# Side-chain replacements in a minibinder against RecX

A lone tyrosine stands out among the leucines, alanines and charged residues of a helical surface on the regulatory protein RecX from Alphaproteobacteria. This surface was the target of an 86-residue minibinder.

Target sequence: MSLSIADLAELRQRLTSGFGPIESEVMAEKAASLGYHGRQVEKAMAALKAFDAAPGSADERLILVKAAARDVWKFFVQREACGMRDQRDAIRHYGIPPEVLARLGAIEK

Starting binder sequence: MRRLSPAERLREYLERSRGASPSEYVEAAIEYFGEGEEEKRRRLERARSEEEEEEIYRESYRKAMEAMREALREVMREQGLPPEAQ

Folding the sequences together gives this model.
């Protein structure tokens, strides 16, 4: 079982950022931080979904929305630190609802 | 976990990570080339802060990336292609 030339080229591209081996390791550390913060956003969205499936009080829900906004804000800050300026892809991928985004805008400062 | 050859692990990783979010391809790298999700989970359970959790992610991914680069060099050598890294 072997990898094609195209597969090997793609793997090489993924394992380097195009900046060389040392710069690739710096990008790997940044990728790990992005992965962690992305995971925190996933957890926050799952918590909100689980709450809505068995709803409690509006006050409890607001706590979850605020926590999600905090996690999303941290994730966007990390994305910008890594040169990722188009947050629309993240909003779509993670299913970030407008009510969370509205609270993110309120705390941008 | 089944014993997979380096080429098989690289193919599995590539297929799982294609078009993936950062969290997904980081976790795939750890799964196929790292110390495993069980060991990562045990360390995360003992973490006392978000900063410790993030460091565990970074360490686990760094180890997985090193293993993946070595696997890629091995596969390229076996297929008669020049390894890159100097």
């Amino acid at each position: 079982m072997s990898l094609s030339i195209a597969d090997l080229a793609e793997l090489r591209q993924r394992l380097t950022s195009g900046f060389g081996p040392i710069e690739s390791e710096v990008m790997a550390e940044k990728a790990a931080s992005l992965g962690y913060h992305g995971r925190q956003v996933e957890k926050a969205m799952a918590a909100l979904k689980a709450f809505d499936a068995a709803p409690g009080s509006a006050d409890e829900r607001l706590i979850l929305v605020k926590a999600a906004a905090r996690d999303v804000w941290k994730f966007f800050v990390q994305r910008e630190a890594c040169g990722m300026r188009d947050q629309r892809d993240a909003i779509r991928h993670y299913g970030i609802p407008p009510e969370v985004l509205a609270r993110l805008g309120a705390i941008e400062k | 976990m089944r014993r997979l050859s380096p080429a098989e692990r690289l193919r599995e990783y590539l297929e799982r990570s294609r078009g993936a979010s950062p969290s997904e391809y980081v976790e795939a790298a750890i799964e196929y080339f790292g110390e495993g999700e069980e060991e990562k989970r045990r360390r995360l359970e003992r973490a006392r802060s978000e900063e410790e959790e993030e460091e565990i992610y970074r360490e686990s991914y760094r180890k997985a990336m090193e293993a993946m680069r070595e696997a890629l060099r091995e596969v390229m050598r076996e297929q008669g292609l020049p390894p890159e890294a100097q």

At the start, binder helix 4 ran from that tyrosine, target Y36, past target A32 and A28 to target L15 and L8, while helix 1 lay against target L11. Each step made one or two replacements in the working design, the best variant up to that point. All structures and outcomes were predicted by computation, and binding was never measured.

## Step 1: L10P and M76H

L10P and M76H together came out behind in the prediction. Binder L10 had rested against target L3 and L11, and binder M76 against target L8 and R12, but the variant could not be placed reliably. Proline may have disturbed helix 1, or histidine may have suited its partners poorly. Neither was kept.

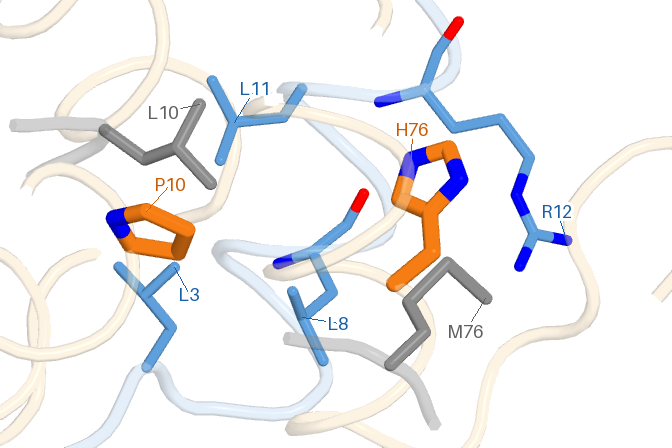
L10P and M76H laid onto the earlier pose, with old side chains in gray, new ones in orange, and target L3, L8, L11 and R12 in blue. These views use one predicted model apiece and draw its polar contacts as dashes; the text goes by what most predictions agree on, which may be fewer bonds.

## Step 2: A7V and S23A

With A7V and S23A, the modelled interface improved. Valine reached target S2, where alanine had only grazed target M1 and L3. Binder position 23 gave up target G35, G38 and a hydrogen bond to target E42 for nonpolar contact with target M84, while binder L44 and E53 engaged target R39. Both replacements were carried forward, and neither could be credited alone.

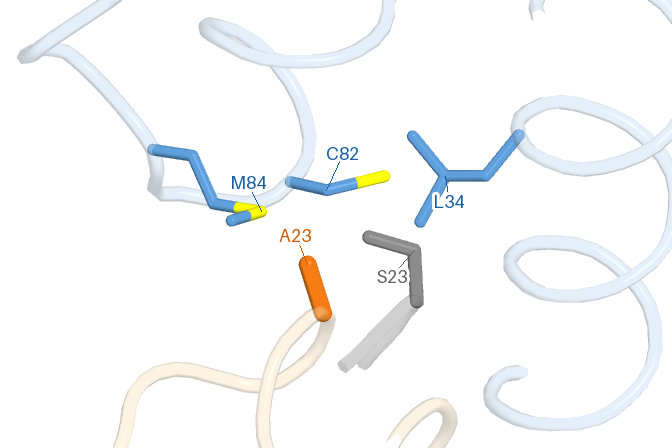
S23A near target L34, C82 and M84, with the old binder laid onto the new pose.

## Step 3: P22A

The predicted effect of P22A was negative. Proline had lain against target M27 and K30; alanine met target L34 instead, as the binder shifted and its A23 left target M84. The rigid ring probably helped seat helix 2, and it was retained.

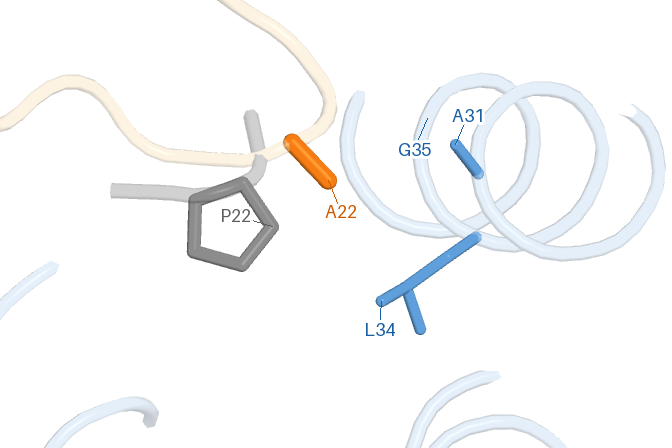
P22A near target A31, L34 and G35, with the old binder laid onto the new pose.

## Step 4: E54R

E54R came out ahead in the prediction and entered the working design. Arginine kept glutamate's contacts with target A32 and Y36 and added a hydrogen bond to target H37. A longer, positive side chain that donates hydrogen bonds apparently suited this spot.

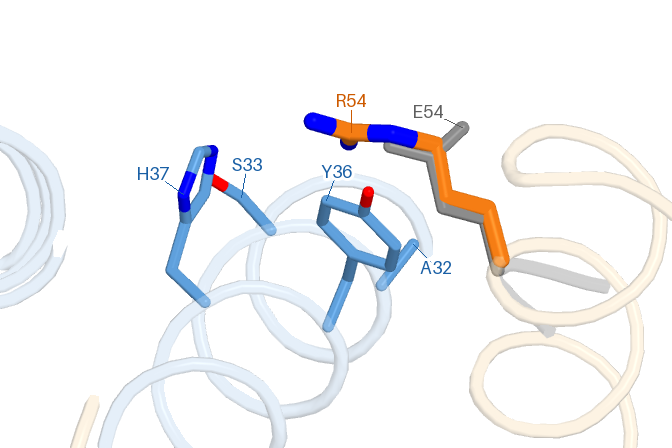
E54R beside target A32, S33, Y36 and H37.

## Step 5: R69K and E84D

R69K and E84D left the prediction essentially unchanged and were not adopted. Lysine touched target L15 as arginine had, while the shorter aspartate nearly lost hold of target R12, suggesting that this loop contact mattered little.

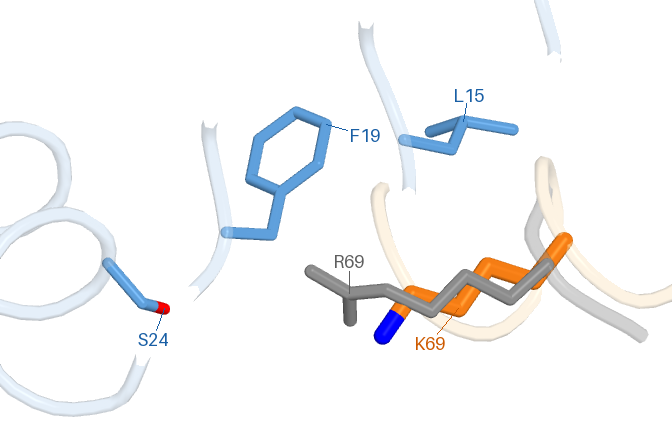
R69K beside target L15, F19 and S24.

## Step 6: R58Y

After R58Y, the modelled interface deteriorated sharply. Arginine had covered target A28, E29 and A32 and formed a salt bridge with that glutamate. Tyrosine kept only target A28, and the bridge from binder R62 to target E25 also disappeared. This acidic patch probably called for positive charge, so R58 stayed.

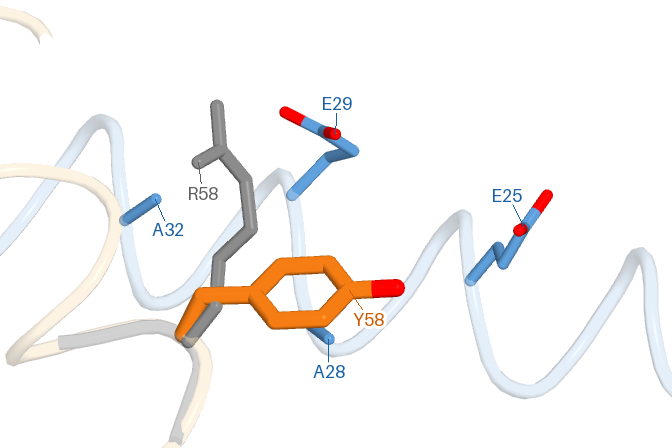
R58Y beside target E25, A28, E29 and A32.

## Step 7: R54Q

R54Q had a negative predicted effect and was dropped. Glutamine still touched target A32 and Y36 but missed the hydrogen bond to target H37. Since both glutamate and glutamine trailed arginine, removing a negative charge seemed insufficient; reach or positive charge probably counted too.

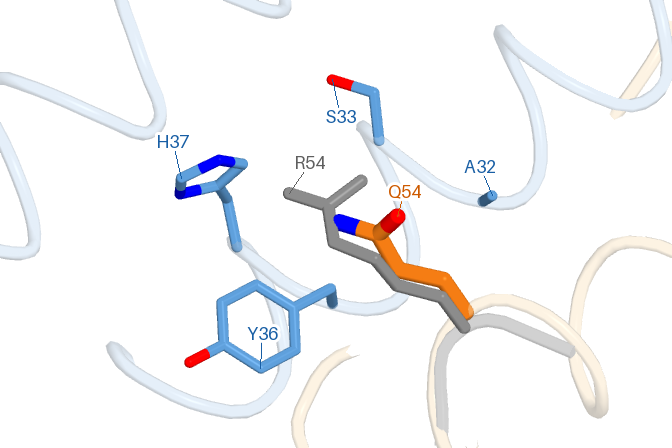
R54Q beside target A32, S33, Y36 and H37.

## Step 8: Y13F

Y13F improved the modelled interface and was carried forward. Both rings lay against target L11, so the contacts did not explain the gain. Losing the hydroxyl may have made the ring easier to bury beside leucine.

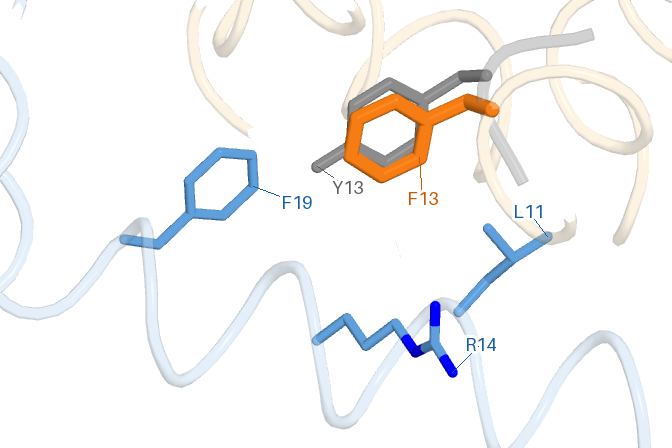
Y13F beside target L11, R14 and F19.

## Step 9: R11Y and L44I

R11Y with L44I came out level in the prediction, and neither was kept. Tyrosine stayed against target L3 but exchanged a salt bridge with target D7 for contact with target M1. Isoleucine, like leucine, met target R39. Elsewhere, binder E53 lost its bridge to target K43 without evident net cost.

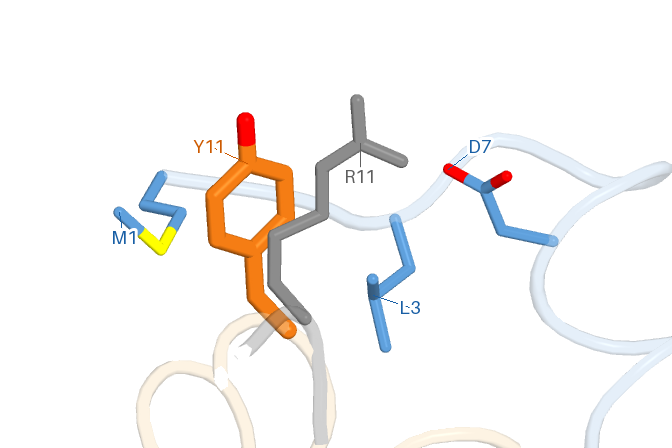
R11Y beside target M1, L3 and D7.

## Step 10: Y57R

Y57R fell far behind in the prediction and was discarded. Arginine preserved the contacts with target A32 and G35, including the hydrogen bond to the glycine backbone. However, it lost target Y36 and brought its charge close to target R39. Lost aromatic packing and new repulsion were the likely causes.

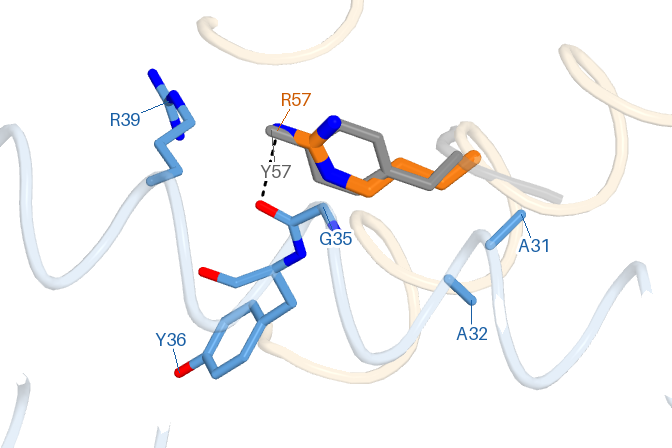
Y57R beside target A31, A32, G35, Y36 and R39.

## Step 11: R18Y

The predicted effect of R18Y was neutral, so arginine remained. It had formed salt bridges with target D7 and E10 but also crowded the positive target R14, which tyrosine merely brushed. Relief of that repulsion may have offset the lost attraction.

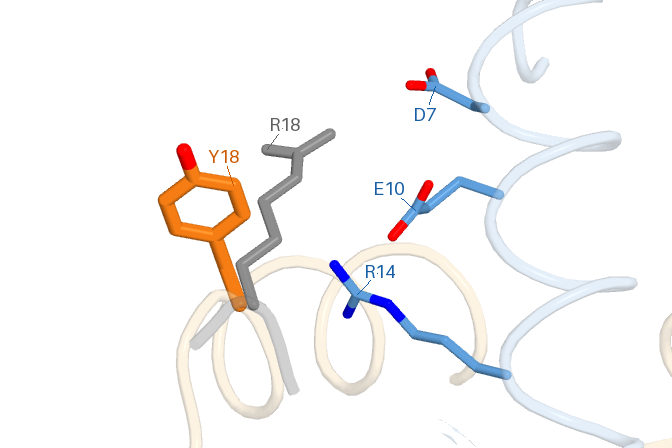
R18Y beside target D7, E10 and R14.

## Step 12: M68I

M68I made no clear difference to the prediction and was set aside. Methionine and isoleucine both leaned on target L15, which seemed to accept either hydrophobic shape.

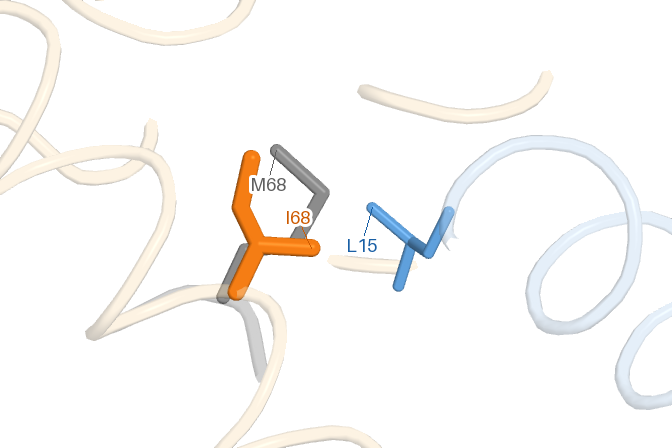
M68I beside target L15.

## Step 13: V7D

With V7D, the modelled interface held steady, and valine stayed. Valine had nestled against target M1, S2 and L3, whereas aspartate hardly reached them. Chain ends are often mobile, which may explain why this packing counted for little.

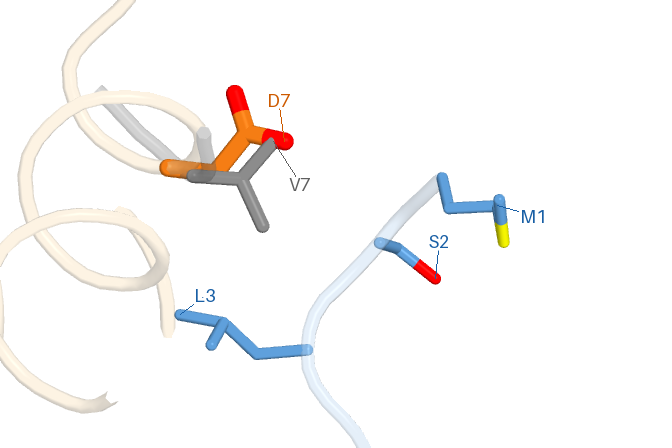
V7D beside target M1, S2 and L3.

## Step 14: Y25T

Y25T finished about even in the prediction and was not taken up. The much smaller threonine still reached target M27, suggesting that the ring was dispensable here.

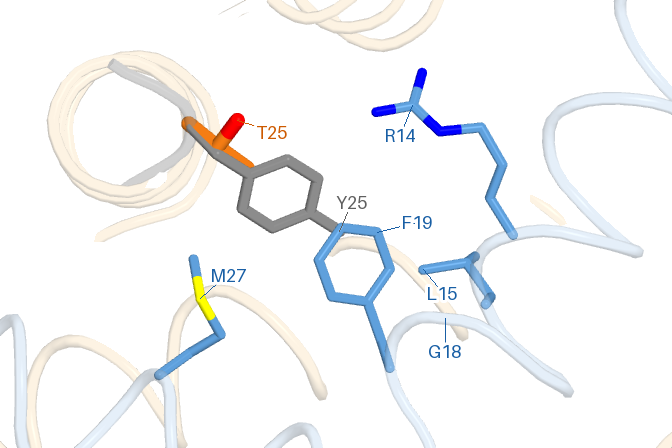
Y25T beside target R14, L15, G18, F19 and M27.

## Step 15: E50K

E50K had no appreciable predicted effect, and the working design kept glutamate. Both side chains lay against target Y36, probably through their methylene groups, which would explain the indifference to charge.

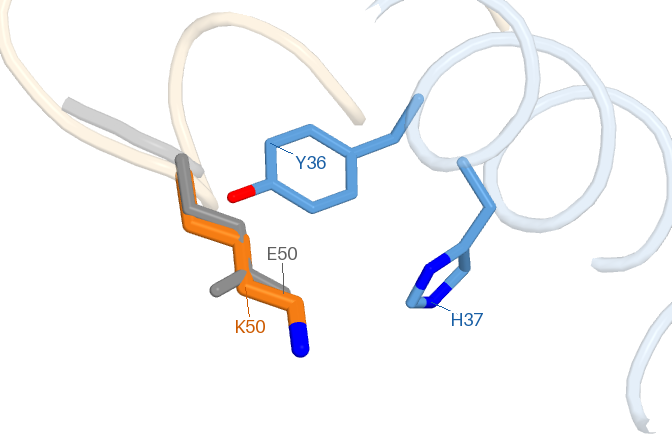
E50K beside target Y36 and H37.

## Step 16: Y61L

With Y61L, the modelled interface deteriorated, so tyrosine was retained. Leucine touched the same target residues, M27, A28 and A31, although binder P22 lost contact with target C82. A broad ring may have covered this alanine-rich surface better than a branched chain.

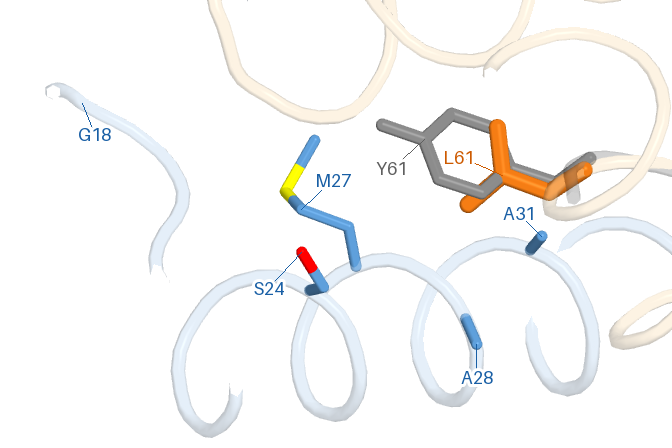
Y61L beside target G18, S24, M27, A28 and A31.

## Step 17: Q86D

Q86D left the prediction much as it was and was not kept. The terminal glutamine had only skimmed target R12 and T16, and aspartate made no lasting contact, so there was apparently little to lose.

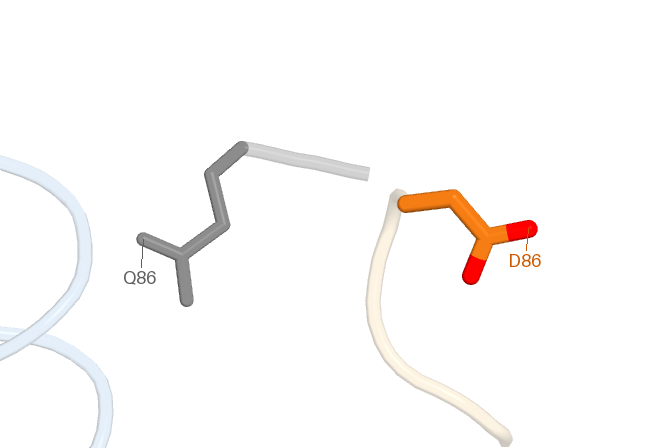
Q86D with the old binder laid onto the new pose and no target residue close enough to draw.

## The resulting design

The best design overall was that of step 8, carrying A7V, Y13F, S23A and E54R. It came out far ahead of the start, and its interface was predicted with confidence.

Final binder sequence: MRRLSPVERLREFLERSRGASPAEYVEAAIEYFGEGEEEKRRRLERARSEEEEREIYRESYRKAMEAMREALREVMREQGLPPEAQ

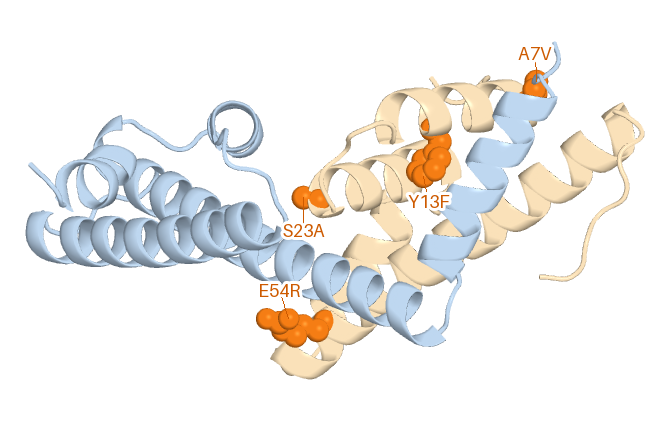
The final complex, with the target in pale blue, the binder in pale orange and side chains that differ from the start as orange spheres.

## What RecX wants from a binder

The predictions favored an interface built around binder helix 4, with tyrosine at 57 against target G35 and Y36 and tyrosine at 61 over target A28 and A31. Arginine was preferred at binder position 58, opposite target E29, and at 54, near target A32. The hydrogen bond from binder R54 to target H37 came and went between models and was absent from the final one, so it was an uncertain explanation for that preference.

Elsewhere, the predictions favored phenylalanine at binder position 13 against target L11 and proline at 22 against target M27 and K30. Binder A23 sat against target C82 and M84, though it was never tested alone. Binder L10, L14, M68, L72 and M76 covered the leucines near the target's N terminus, while positions 7, 18, 25, 50, 68 and 86 each tolerated a single replacement.

The changes most strongly disfavored were arginine at binder position 57, close to target R39, and tyrosine at 58, facing the acidic patch. The predictions also argued against alanine at 22, glutamate or glutamine at 54, leucine at 61, and the pairing of proline at 10 with histidine at 76.